# A helical minibinder against a bacterial PIN domain nuclease

The binder covers a largely helical surface of a bacterial PIN domain nuclease, where aromatic and aliphatic side chains lie among charged residues and adjoining loops. It is 63 residues long and meets this surface mainly through its first and third helices. All structures and binding effects here are computed, not measured in a laboratory.

Target sequence: MKYLFDTHVMLWFLEDSDELSKRAKQILKNGEHELFWSAASYWELTVKLSLGKLKLQKGWQGLLEQEKKVNRIVDLPIYERHCEPHVTLPWIHRDPFDRLLICQAISEKLILLTKDETIRQYPVKTAW

Starting binder: MKDTNEIFNEFLKEFLELVKEAKGDKEKLKELMKKLVEKYKEIIGGAIAEFMAEMVYYYAMED

Here is the predicted structure of the unmutated complex.
Amino acid sequence: MKYLFDTHVMLWFLEDSDELSKRAKQILKNGEHELFWSAASYWELTVKLSLGKLKLQKGWQGLLEQEKKVNRIVDLPIYERHCEPHVTLPWIHRDPFDRLLICQAISEKLILLTKDETIRQYPVKTAW
Amino acid sequence: MKDTNEIFNEFLKEFLELVKEAKGDKEKLKELMKKLVEKYKEIIGGAIAEFMAEMVYYYAMED
Repeated sequence: MKYLFDTHVMLWFLEDSDELSKRAKQILKNGEHELFWSAASYWELTVKLSLGKLKLQKGWQGLLEQEKKVNRIVDLPIYERHCEPHVTLPWIHRDPFDRLLICQAISEKLILLTKDETIRQYPVKTAW
Repeated sequence: MKDTNEIFNEFLKEFLELVKEAKGDKEKLKELMKKLVEKYKEIIGGAIAEFMAEMVYYYAMED
């Protein structure tokens, strides 16, 4: 199974948060799955930090890199082909980070690991 | 070549300076942003540059 997850899921994973479902924790820790984290999610993180809308402990970059290595999380770059599903993607909500992740998941045939019921309305596979 | 995250970090820094220049004038910010986007279309591609703009706008205009 190939999973893509967003900024919130990554942060909850780093914090070992109860916001993660039991299934989501198992997916993230199970070595049988391929796990992807998008450059778009890293960008969202940096925007929130720059605007003061998010605070992280010192050394957060190193912690993130360590967790990605330990759990074999693959960085997913943004390619022009990932933008193509946007042409036909319904306008259910306007969050550009979510919409790009949905497009990437469609393009790369990934399952979105998400709690968000709005995302489930899109033509994309989800799990939680 | 710079990686995509380095390109985005540079874009973000330039965007934040444009926010200061616009001083809350949303129409001025839109005009300034058009020039910034055209610059980055040549660096990273048109579709990606447009997403970068939408992403910074999304949180910068949120109250």

Each round makes substitutions in the parent sequence, the best binder so far, and is compared with it.

## The Glu80 edge and the Trp43 face

Introducing Ile44 to Phe and Gly45 to Asp in round 1 is predicted to lower affinity sharply. Both original residues only graze target Glu80, and the variant has no reliable bound structure. An aspartate might repel Glu80 or strain the loop that glycine occupies, but the pair cannot be separated.

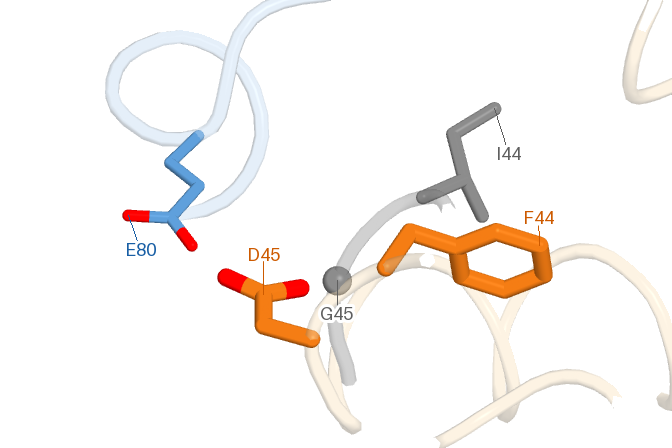
Ile44 to Phe and Gly45 to Asp near target Glu80, with old side chains in gray, new ones in orange and target residues in blue. Only one of the repeated predictions is pictured each time, with dashes for its possible hydrogen bonds; the text follows the consensus of the predictions, so the two can differ.

In round 2, there is reason to expect that Phe8 to Leu makes binding much weaker. Phe8, on helix 1, rests against target Trp43 and Val47, and with leucine the binder cannot be placed convincingly. The smaller side chain probably covers too little of this hydrophobic patch.

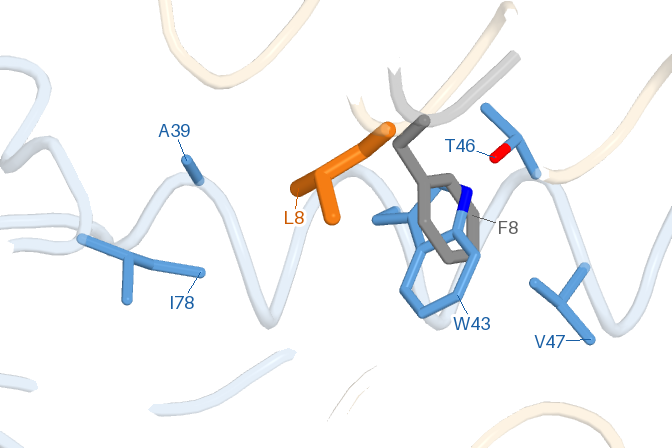
Phe8 to Leu beside target Trp43, Thr46 and Val47.

Round 3 checks Met55 to Ser with Tyr59 to Glu, both on helix 3; predicted binding is about unchanged, and the parent sequence stays. Ser55 keeps methionine's contacts with target Pro96 and Phe97, loses Leu100 and hydrogen-bonds to Trp43. Glu59 gives up tyrosine's hydrogen bond to target Glu44 but forms a salt bridge with Lys53. Gains and losses may cancel.

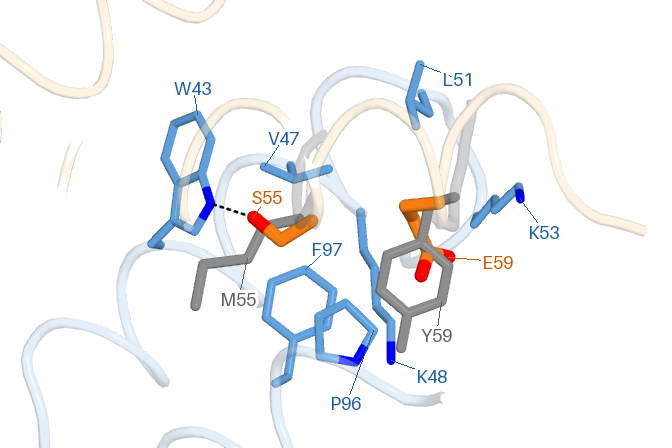
Met55 to Ser and Tyr59 to Glu among target Trp43, Lys53, Pro96 and Phe97.

Introducing Asn5 to Phe and Phe8 to Trp in round 4 greatly lowers predicted affinity, and no dependable complex emerges. Phenylalanine cannot reproduce the hydrogen bond from Asn5 to target Trp43, and tryptophan may be too bulky for the space Phe8 fills.

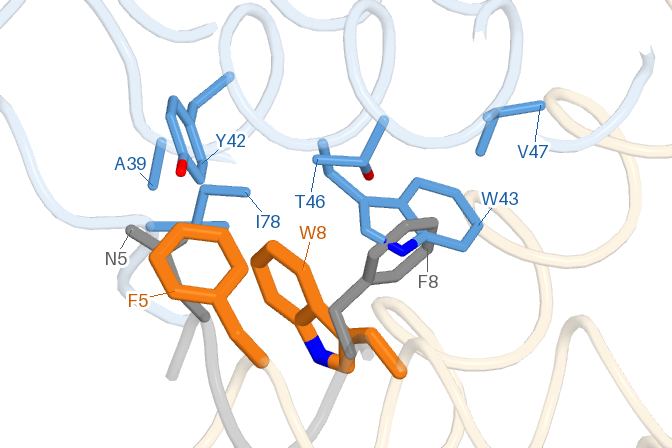
Asn5 to Phe and Phe8 to Trp near target Tyr42, Trp43 and Val47.

## Around Pro96, Val47 and Ile78

For round 5, Leu16 to Ser with Glu54 to Gln is expected to weaken binding. Ser16 loses leucine's faint contact with target Leu51, while Gln54 sits closer to target Pro96 than glutamate does. These small shifts do not readily explain the decline.

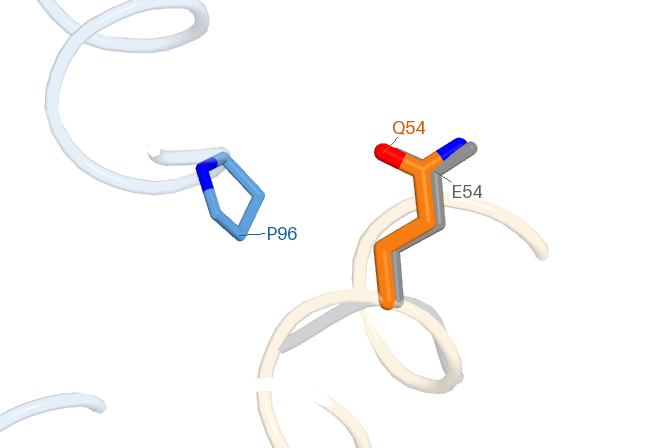
Glu54 to Gln beside target Pro96.

Round 6 tests Met55 to Leu and Val56 to Gln, which the models show as a large setback with no credible binding mode. Met55 lies among target Trp43, Pro96, Phe97 and Leu100, whereas Val56 only brushes target Val47. Branched leucine may fit less well than flexible methionine, or polar glutamine may disturb the binder's own packing.

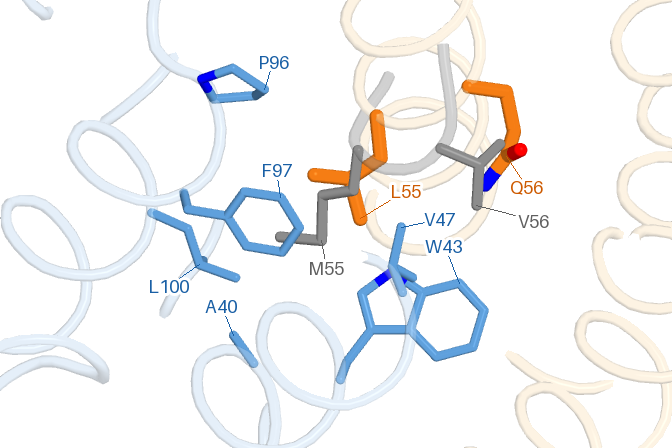
Met55 to Leu and Val56 to Gln near target Trp43, Val47, Phe97 and Leu100.

Introducing Phe8 to Leu and Ile48 to Tyr in round 7 is predicted to cut affinity steeply, leaving the binder's position uncertain. Ile48 lies along target Ile78, Tyr79 and Glu80. Because Leu8 alone has a similar effect, this round says little about tyrosine.

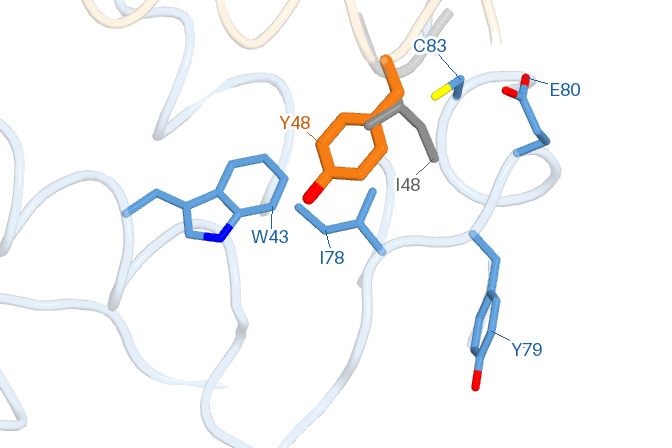
Ile48 to Tyr, laid onto the earlier design's pose, near target Ile78, Tyr79 and Glu80.

In round 8, Leu12 to Tyr with Met55 to Phe is expected to make binding far weaker, and the complex is again unresolved. Leu12 meets target Thr46 and Val47, and Met55 fills the hollow beside target Trp43. Either new ring could crowd its site.

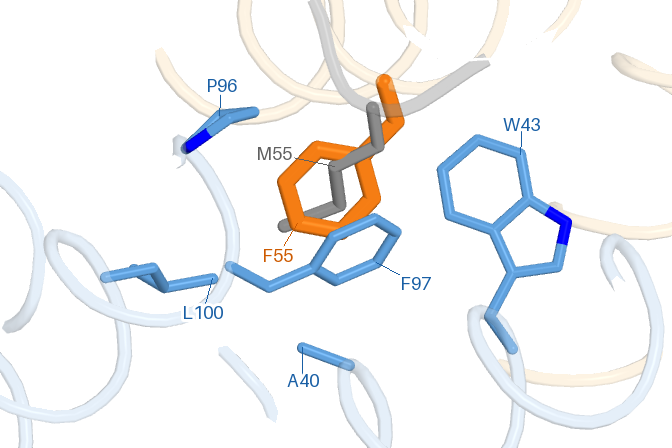
Met55 to Phe among target Trp43, Pro96, Phe97 and Leu100.

## Helix 3 along Glu80 and Cys83

Round 9 checks Ala47 to Leu, a predicted improvement that becomes the parent sequence. Alanine reaches only target Cys83, while leucine also lies against Glu80 and Glu84. The backbones of binder Gly46 and Leu47 now hydrogen-bond to target Glu80. The longer side chain probably buries more surface and seats the start of helix 3, where free backbone amides suit a carboxylate.

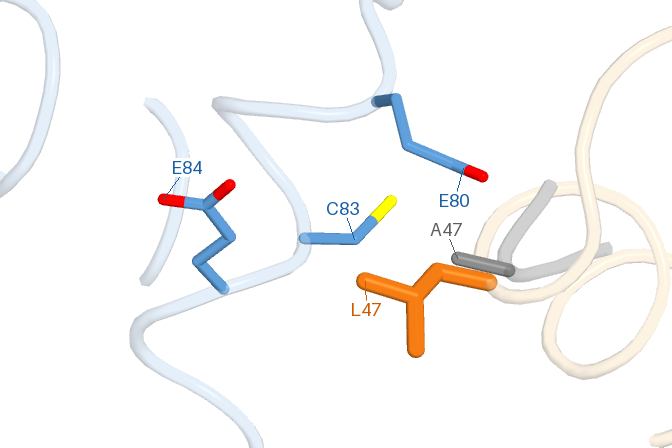
Ala47 to Leu against target Glu80, Cys83 and Glu84.

Introducing Phe51 to Tyr and Tyr58 to Leu in round 10 lowers computed affinity severely, with no trustworthy bound arrangement. Phe51 sits among target Cys83, His86 and Leu100, where an added hydroxyl may be costly to bury. Leucine may also cover target Asp95, Pro96 and Phe97 less well than Tyr58 does.

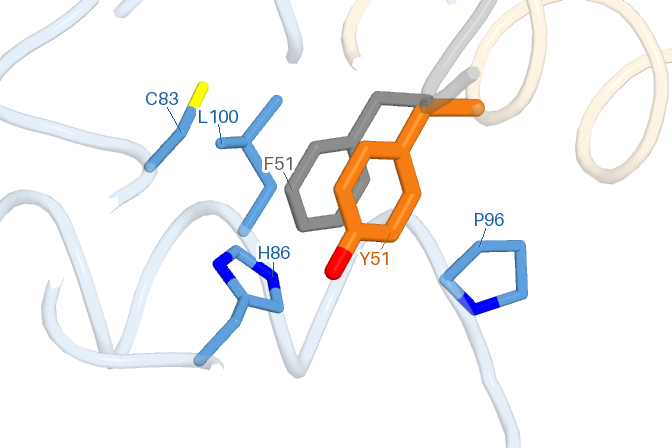
Phe51 to Tyr among target Cys83, His86, Pro96 and Leu100.

In round 11, there is reason to expect that Gly46 to His weakens binding. Glycine's backbone hydrogen bond to target Glu80 disappears, and histidine hardly reaches that residue. A side chain here may unsettle the start of the helix.

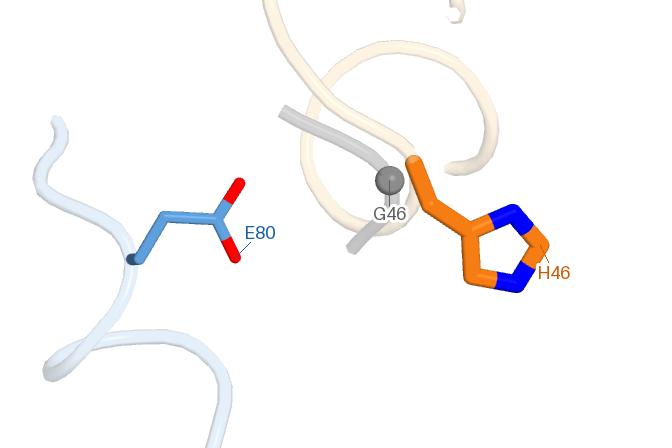
Gly46 to His beside target Glu80.

## The Ile78 and Lys53 margins

Round 12 tests Thr4 to Ile with Tyr59 to Glu; predicted binding improves, and both enter the parent sequence. Ile4 settles against target Trp43 and Ile78, which threonine only skims. Glu59 trades tyrosine's hydrogen bonds to target Glu44 and Lys48 for a salt bridge and a backbone hydrogen bond with Lys53, although it sits near the like charge of Glu44. Either substitution could supply the gain.

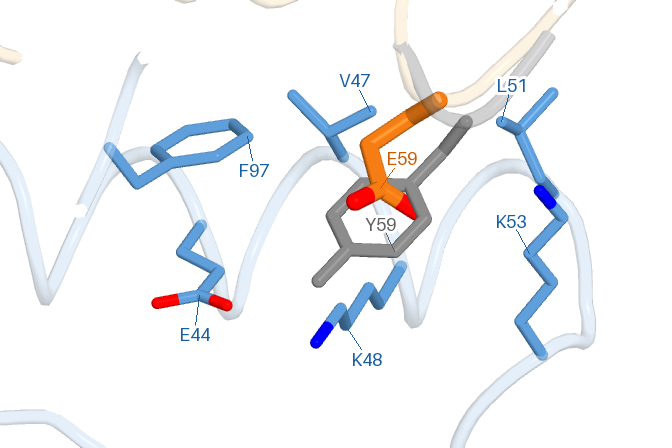
Tyr59 to Glu near target Glu44, Lys48, Lys53 and Phe97.

Introducing Ile4 to Glu and Glu54 to Tyr in round 13 raises predicted affinity, and both are carried forward. Glu4 keeps contact with target Trp43, reaches Ala39 and Pro77, and hydrogen-bonds to the Ile78 backbone. Tyr54 retains target Pro96 and adds Trp91 and a hydrogen bond to the Arg94 backbone. Both combine packing with a polar anchor, which plausibly suits these loop margins, though their separate effects are unknown.

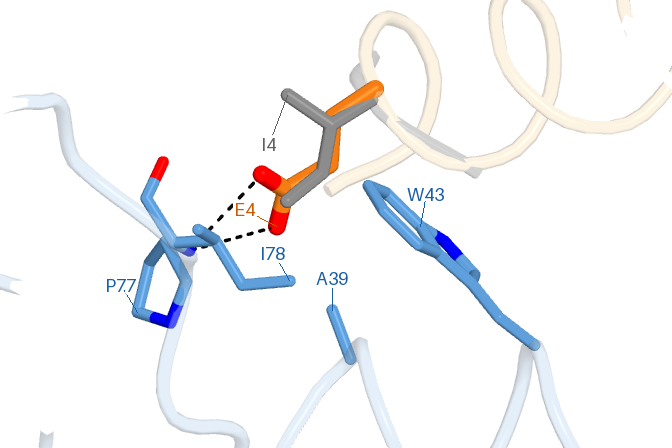
Ile4 to Glu among target Ala39, Trp43, Pro77 and Ile78.

## Helix 1 and the start of helix 3

For round 14, Asn5 to Lys with Phe8 to Leu is expected to weaken binding. Lys5 exchanges the hydrogen bond to target Trp43 for a salt bridge with Glu65, close to the like-charged Lys68. Leu8 still meets target Trp43 but loses Thr46 and Val47, again suggesting insufficient coverage.

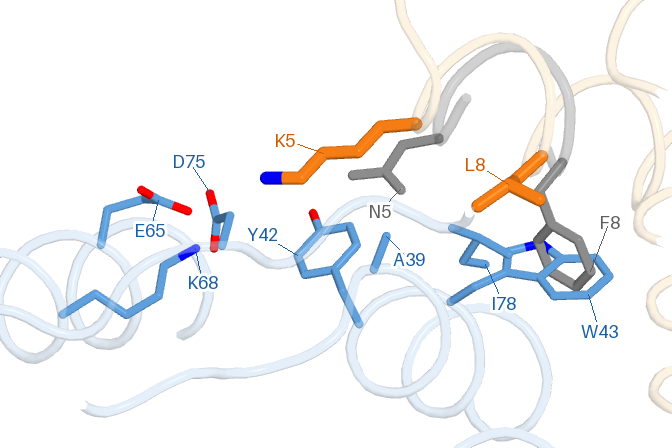
Asn5 to Lys and Phe8 to Leu near target Tyr42, Trp43, Glu65 and Lys68.

Round 15 checks Leu47 to Asn with Ile48 to Val, a predicted step down. Asn47 gains a hydrogen bond to target Glu80 but loses Glu84, and the shorter Val48 loses target Tyr79 and its backbone bond to Glu80. The new bond apparently does not repay the lost contacts.

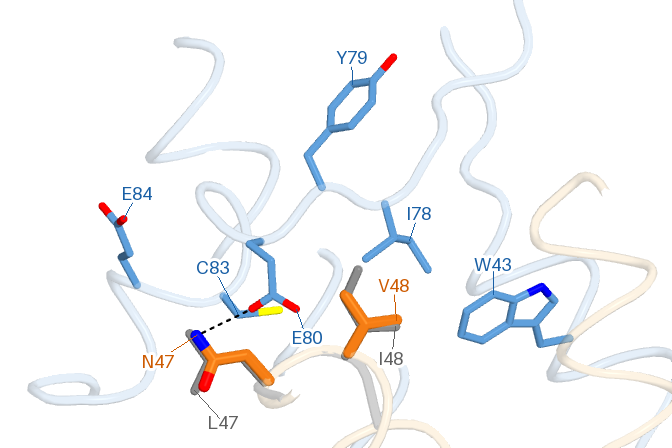
Leu47 to Asn and Ile48 to Val along target Tyr79, Glu80, Cys83 and Glu84.

Introducing Phe8 to Leu and Gly46 to Leu in round 16 lowers predicted affinity greatly. Leu46 preserves the backbone bond to target Glu80. Leu8 again loses target Thr46 and Val47, while binder Glu4, Asn5 and Ile48 lose interactions with target Trp43. Given round 2, Leu8 may explain much of the decline.

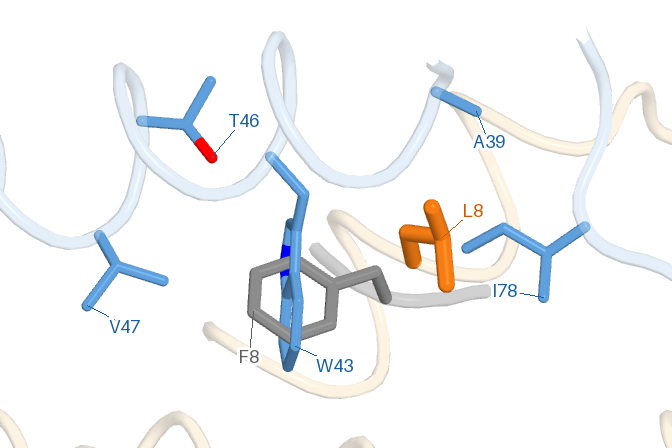
Phe8 to Leu near target Trp43, Thr46 and Val47.

## The interface as a whole

The best design is that of round 13, carrying Thr4 to Glu, Ala47 to Leu, Glu54 to Tyr and Tyr59 to Glu relative to the start. Its interface is modelled with confidence, and its predicted binding is far better than the starting binder's.

Final binder: MKDENEIFNEFLKEFLELVKEAKGDKEKLKELMKKLVEKYKEIIGGLIAEFMAYMVYYEAMED

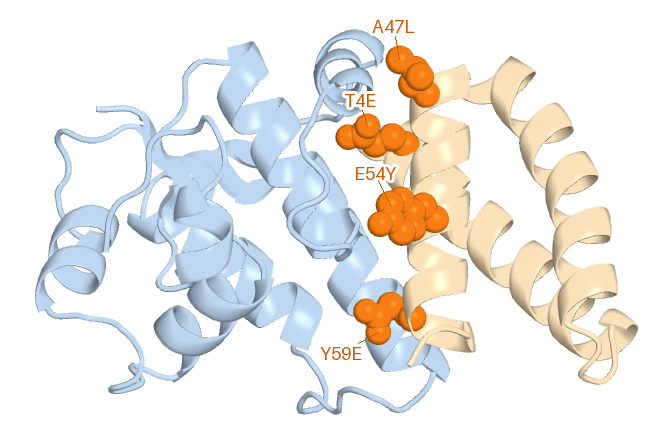
The final complex, with the target in pale blue, the binder in pale orange and side chains that differ from the start as orange spheres.

The predictions favor a hydrophobic center built around target Trp43, Val47, Pro96 and Leu100. Binder Phe8 has the clearest support, since every variant replacing it fares worse. Leu12, Ile48, Phe51, Met55 and Tyr58 complete this surface, although they are tested only in pairs, and serine at 55 is tolerated alongside Glu59.

At the start of helix 3, the models favor Gly46 followed by a sizeable aliphatic residue, Leu47, with both backbones bonded to target Glu80. At the margins, they favor side chains that pack and also make a polar link: binder Glu4 to the target's Ile78 backbone, Asn5 to Trp43, Tyr54 to the Arg94 backbone and Glu59 to Lys53, all with evidence from paired substitutions only. The predictions argue against leucine at binder position 8 and histidine at 46 and, less certainly, against larger rings in the center or smaller side chains in place of Leu47 and Ile48.